Side-chain edits in a minibinder against a MarR-type protein

The binder covers a surface of its target, an HTH marR-type domain-containing protein, that runs from two helices across neighbouring strands to a loop. The binder is a 94-residue minibinder that meets this surface mainly through its first and third helices.

Target sequence: MAPALSLPALSSELRGVTMHLSRRLRNERADIDLGDSQFSVLAYLVRTGPHTPNELSVWEHVTPPSMNRTLNVLETAGLVTRTPDASDGRKVFVTATENGFAVVKETRRRRDAWLHSRLSALTPAERRVLEEATVILRTIVAP

Starting binder sequence: DSDDDADAEEAILMVTYAIAYEKKQFAKFTGAEAEKAKKKYKGYEKEYRALIKKIKAVKDSAEKKKLTAQLKAVHRKALALFTTQINKYVKANQ

Computed backbone of the complex, before any changes:
Amino acid sequence: MAPALSLPALSSELRGVTMHLSRRLRNERADIDLGDSQFSVLAYLVRTGPHTPNELSVWEHVTPPSMNRTLNVLETAGLVTRTPDASDGRKVFVTATENGFAVVKETRRRRDAWLHSRLSALTPAERRVLEEATVILRTIVAP
Amino acid sequence: DSDDDADAEEAILMVTYAIAYEKKQFAKFTGAEAEKAKKKYKGYEKEYRALIKKIKAVKDSAEKKKLTAQLKAVHRKALALFTTQINKYVKANQ
Repeated sequence: MAPALSLPALSSELRGVTMHLSRRLRNERADIDLGDSQFSVLAYLVRTGPHTPNELSVWEHVTPPSMNRTLNVLETAGLVTRTPDASDGRKVFVTATENGFAVVKETRRRRDAWLHSRLSALTPAERRVLEEATVILRTIVAP
Repeated sequence: DSDDDADAEEAILMVTYAIAYEKKQFAKFTGAEAEKAKKKYKGYEKEYRALIKKIKAVKDSAEKKKLTAQLKAVHRKALALFTTQINKYVKANQ
């Protein structure tokens, strides 16, 4: 059995592998040409409901003009709509459309299918190690 | 069957957010035309709630798929009403 990695070495390896896995998952998406930021905003709206552009800018850590460009792409693609507030017409809410929900669902399905295929090539013992790892990783990423 | 369950759950989530948001906006409308639109919207909300209840109770995958499509169709009608009325209301009260 090989010696355990030092804490710095483990940190470096874990960062590299998780970032690579994340990139591979991001490549699995619905047949629509969205950038990572555009998809992230859409997925957030699907998960959490309607938001103002300012709320989305804060959440994504981008400027209001940058968020407006992202929302324009999503709206042109039919994935979100902007609707004025009844009491203040200058205020708008962004809502995911039915097609927006479908894009997020299909992307999730493709990513899970990709993982399922890769995991099915592992031994049962290897899959159990990954199960235990997900529990630990969930703890590490908690605020 | 898990695909039909997932599609139904997603449609229910979408409609649930839509109901919460649209009701809040309609509550802000005033005037006779607004009351007429609110009454029509309440009819759609009743349809939503009935369909969601049926979808949650049904076991048959094909019937669940059919009910989910009906839920989406009612949602499209309610959304069209809402979108028309919110834009009209905001324009009239600018």

Every structure and binding outcome described here is computed, not measured.

Round 1 makes Y17Q in the binder's first helix, where tyrosine hydrogen-bonds to the backbone of target R47 and lies along R47, T48, G49 and P50. The edit is expected to enhance affinity and is carried forward. Glutamine bonds to the backbones of both V46 and R47 while still touching G49, and binder L13 now meets target F101. Its amide probably suits this stretch of backbone better than a bulky ring does.

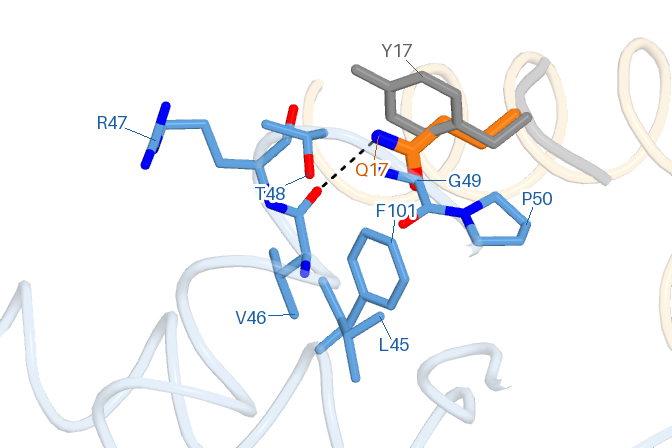
Y17Q beside target V46, R47 and G49, with the old side chain gray, the new one orange and target residues blue. In every panel, a dashed line is a polar contact in that particular model; only those that persist from model to model count as bonds in the text.

Round 2 combines Q25A/I86S. Binder Q25, in the first helix, hydrogen-bonds to target D85 and the A86 backbone, while binder I86, in the third, rests against target P84 and A86. The predicted effect is strongly negative, and no reliable bound arrangement emerges. Either edit could loosen the hold on the target loop.

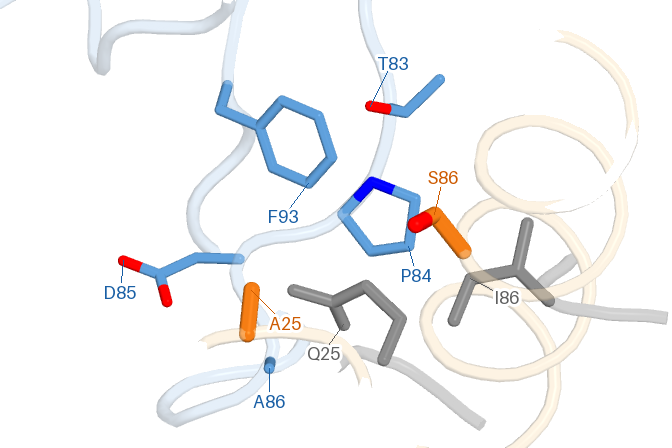
Q25A/I86S near target P84, D85 and A86.

In round 3, F82Y adds a hydroxyl to a third-helix ring that only grazes target T83. It is predicted to be deleterious. Tyrosine merely brushes T83 and P84, so the contacts leave the decline unexplained.

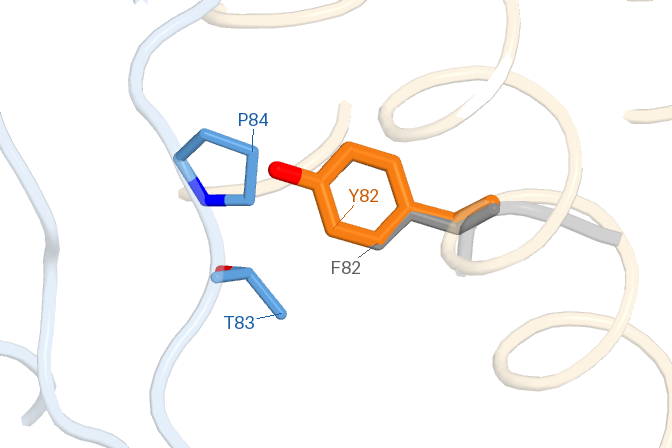
F82Y beside target T83 and P84.

Round 4 tries Q25W, replacing the glutamine bonded to target D85 and A86. This is expected to reduce affinity greatly, and the binder's placement becomes uncertain. The large indole probably cannot reproduce the amide's hydrogen bonds and may crowd the loop.

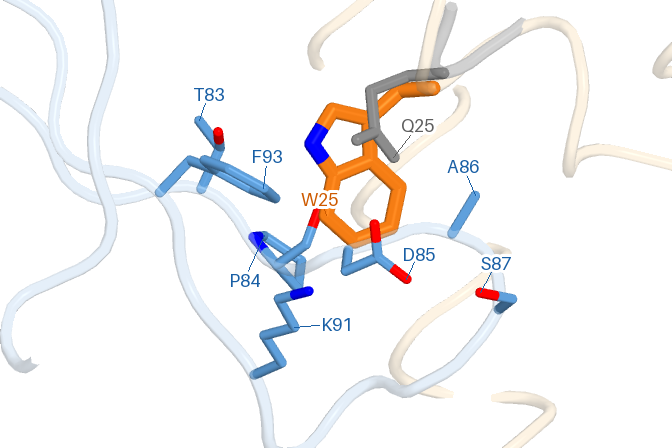
Q25W overlaid on the earlier design's pose, near target D85, A86 and F93.

Round 5 introduces I86K where the binder's isoleucine sits against target P84 and A86. The edit is predicted to be highly deleterious, leaving no dependable model of the complex. A charged side chain is plausibly a poor partner for nonpolar proline and alanine.

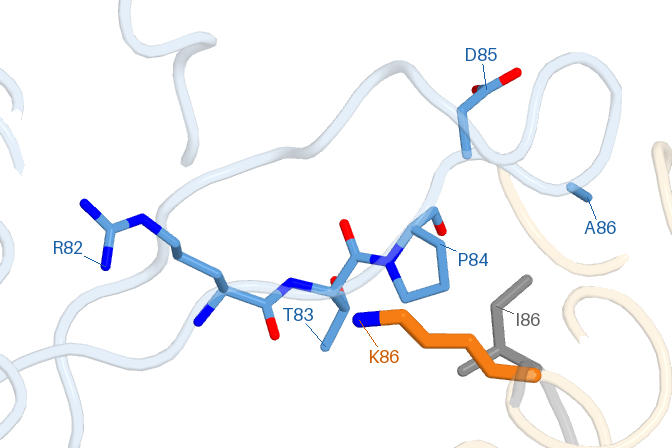
I86K overlaid on the earlier design's pose, near target P84 and A86.

Round 6 exchanges the binder's hydrogen-bonding partner of target D85 and A86 through Q25V. The predicted effect is strongly negative, with no settled binding mode. Valine has no polar side-chain group, which suggests that those bonds matter.

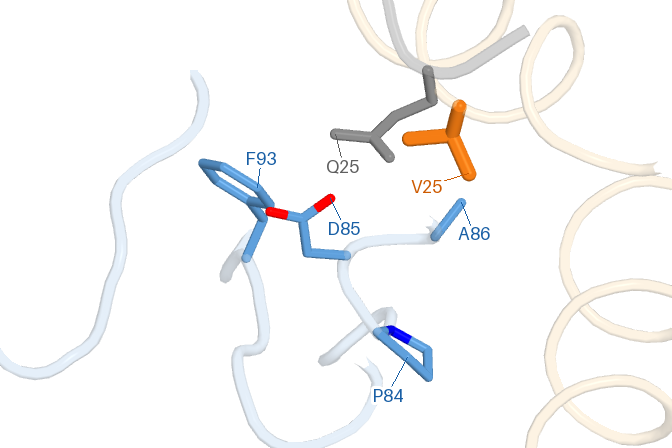
Q25V facing target D85 and A86.

In round 7, F82D replaces the ring that lightly touches target T83. A large reduction in affinity is expected, and the binder cannot be placed with confidence. So faint a contact hardly explains this, though a charge may be costly in a sheltered spot, and aspartate tends to destabilize helices.

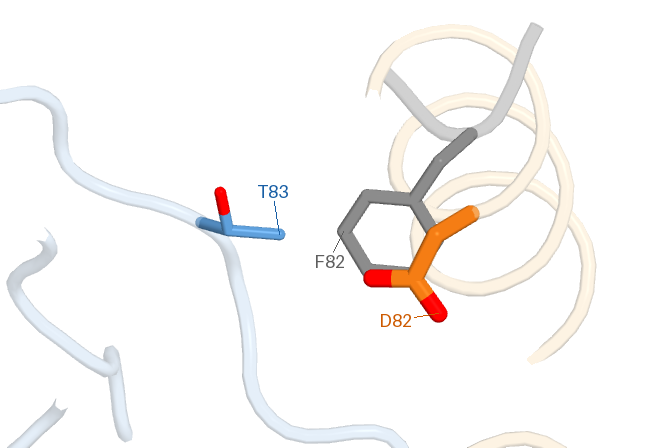
F82D next to target T83.

Round 8 pairs E10V/Q25N in the first helix. Binder E10 lies against target F101 and K105, and Q25 bonds to target D85 and A86. Together they are predicted to be very deleterious, and the bound geometry is unresolved. Asparagine may be too short to bond as glutamine does, but its effect cannot be separated from that of E10V.

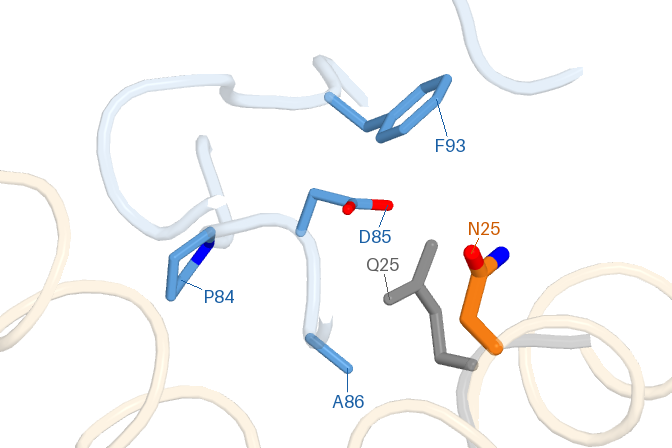
Q25N overlaid on the earlier design's pose, near target D85 and A86.

Round 9 makes F29G in a binder loop, where phenylalanine covers target A86. This is expected to reduce affinity sharply. Glycine keeps no lasting contact with the target, and both the missing nonpolar surface and added flexibility could contribute.

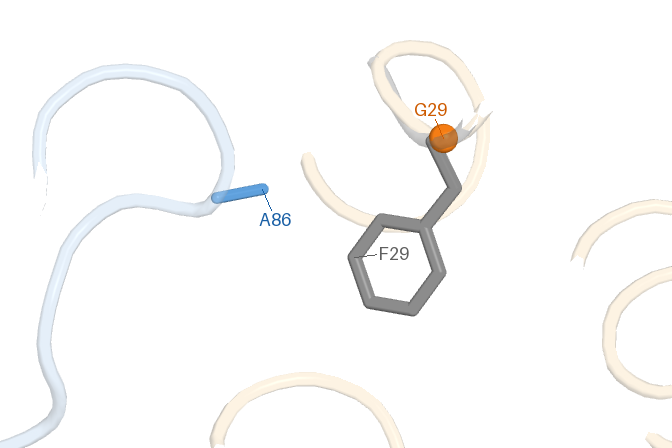
F29G beside target A86.

Round 10 tests Y21V in the first helix. In the best design so far, this tyrosine rests on target P50 and F93 and hydrogen-bonds to T83. The edit is predicted to be neutral and is not kept. Valine retains only P50, and binder Q17 loses its bond to the target R47 backbone. The tyrosine seems dispensable, although the contacts do not show why these losses cost so little.

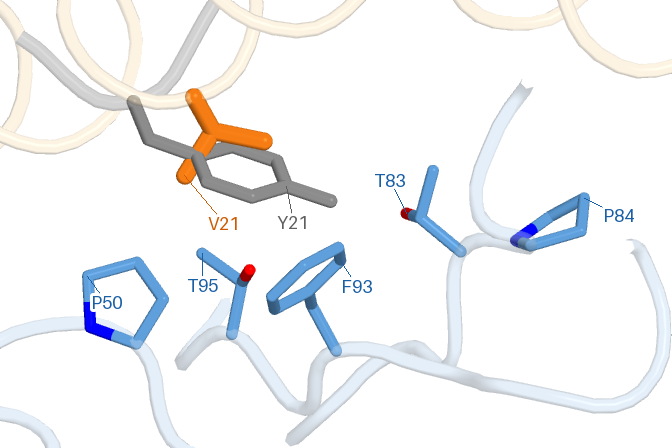
Y21V among target P50, T83 and F93.

In round 11, Q17N shortens the binder side chain that bonds to the target backbone at V46 and R47 and touches G49. The predicted effect is negative. Asparagine holds V46 and G49 but loses the R47 bond, probably for lack of reach.

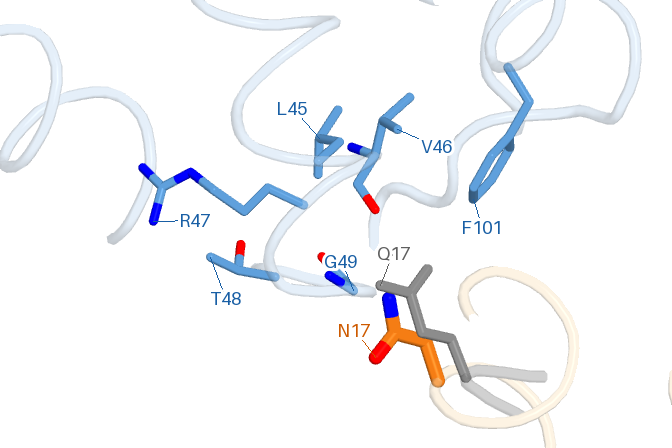
Q17N alongside target V46, R47 and G49.

Round 12 makes M14H in the first helix, where methionine lies against target E98 and F101. It is predicted to be strongly deleterious. Histidine retains only F101, binder L13 loses its contact with that ring, and binder Q17 loses its V46 bond and G49 contact. The rigid, more polar imidazole probably fits poorly and shifts its neighbours.

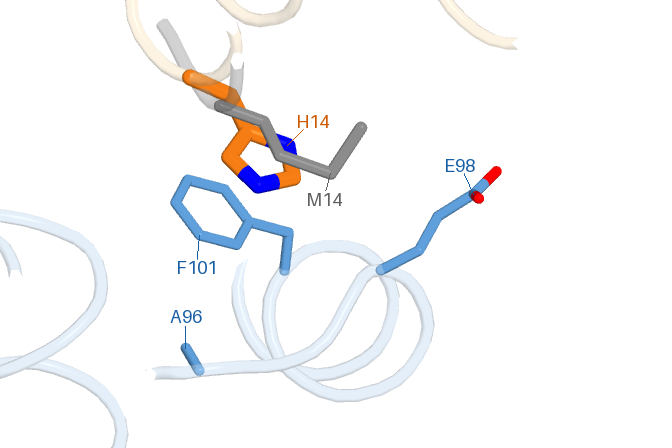
M14H near target E98 and F101.

Round 13 joins V74N/R76S in the third helix. Binder V74 has no persistent target contact, whereas R76 forms a salt bridge with target E98. The pair is expected to reduce affinity greatly and yields no trustworthy complex. Losing the bridge, disturbing the binder's own fold, or both could be responsible.

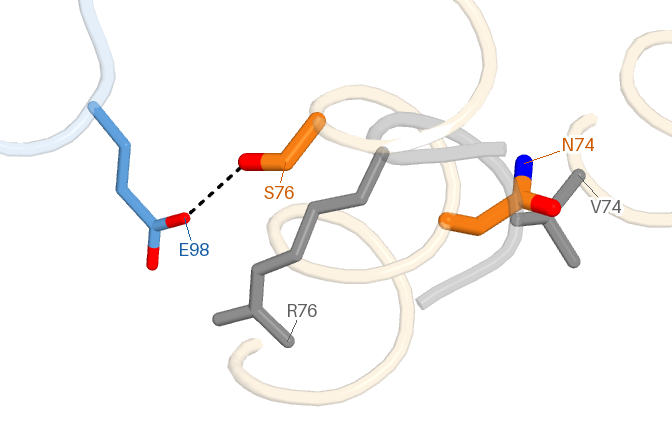
V74N/R76S with target E98.

Round 14 applies E10M to the glutamate lying against target F101 and K105. The predicted effect is positive, and M10 joins Q17 in the best design so far. Methionine keeps both contacts and also reaches target V104 and R108. Its flexible, nonpolar chain likely suits the aromatic ring, the valine and the hydrocarbon stems of the basic residues.

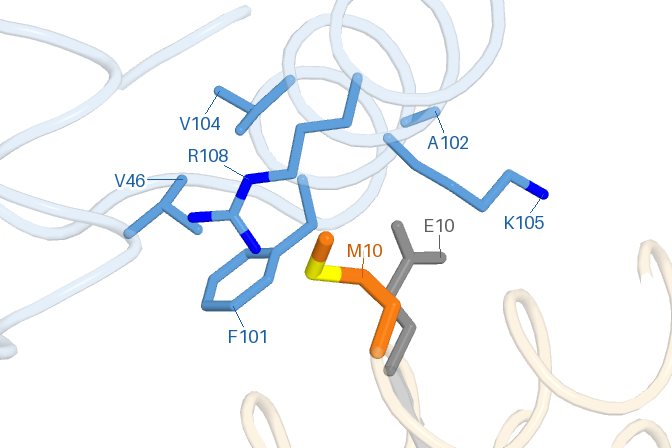
E10M against target F101, V104, K105 and R108.

Round 15 combines Y21F/F29M. At this stage binder Y21 rests on target P50 and F93, and binder F29 on target A86. The pair is predicted to be beneficial, and both edits are retained. F21 keeps its partners and adds T83, while M29 still covers A86. Elsewhere, binder M10 gains target V46 and binder I86 loses target P84. Nonpolar packing may improve overall, but neither edit can be credited alone.

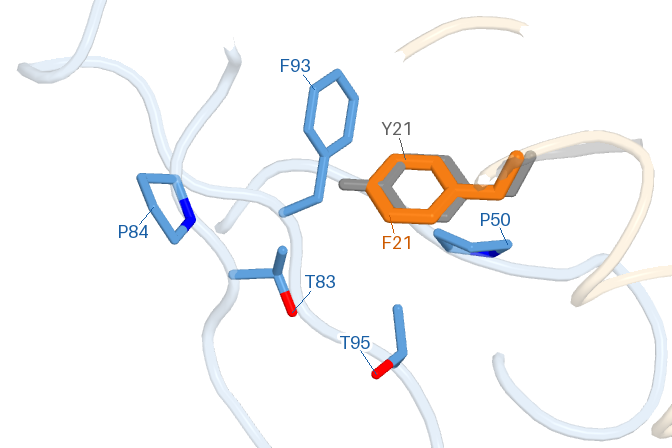
Y21F among target P50, T83 and F93.

Round 16 makes K72R in the third helix, where lysine only skims target E98. The edit is predicted to be neutral and is not adopted. Arginine forms a salt bridge with E98, which perhaps adds little because binder R76 already pairs with that carboxylate.

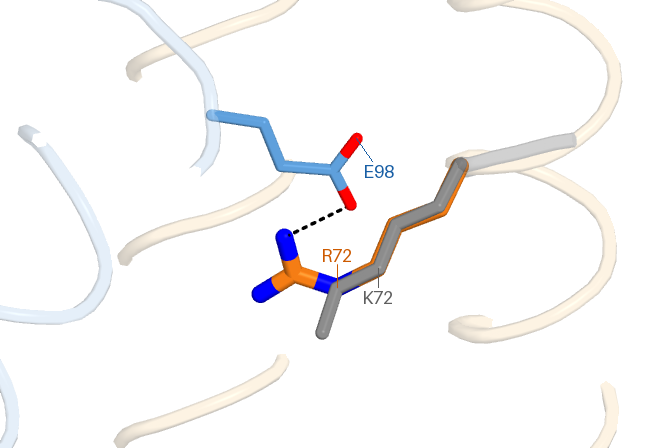
K72R beside target E98.

The best design overall comes from round 15 and carries E10M/Y17Q/Y21F/F29M. Its predicted binding is far better than that of the start, and its interface is modelled with confidence.

Final binder sequence: DSDDDADAEMAILMVTQAIAFEKKQFAKMTGAEAEKAKKKYKGYEKEYRALIKKIKAVKDSAEKKKLTAQLKAVHRKALALFTTQINKYVKANQ

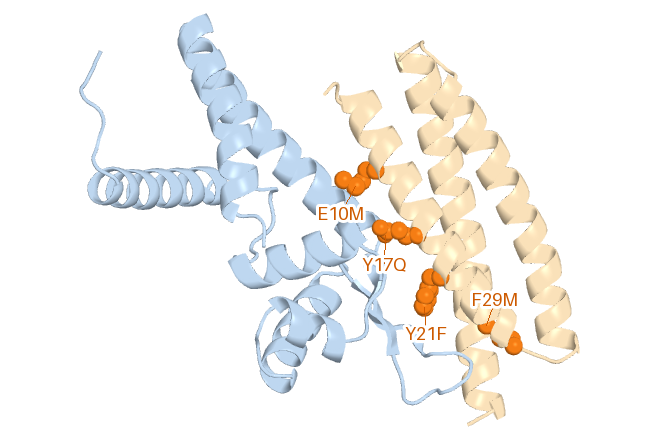
The final complex, with the target pale blue, the binder pale orange and side chains that differ from the start as orange spheres.

Against the target's helices, the predictions favor flexible nonpolar side chains, with binder M10, L13 and M14 gathered around target F101. They favor glutamine at binder position 17, long enough to bond to the target backbone at both V46 and R47. Salt bridges from binder D7 to target K105 and from R76 to E98 flank this patch, although neither is tested alone. Phenylalanine at binder position 21 covers target P50, T83 and F93, but that position appears tolerant.

At the target's loop, the predictions favor binder Q25 for its bonds to D85 and A86, accompanied by a salt bridge from K28 to D85. Around them, the preferred binder side chains are hydrophobic: methionine or phenylalanine at 29, phenylalanine at 82 and isoleucine at 86, with Y89 and V90 adding cover. The predictions argue against replacing Q25, shortening Q17, placing histidine at 14 or glycine at 29, and introducing tyrosine or aspartate at 82 or lysine at 86.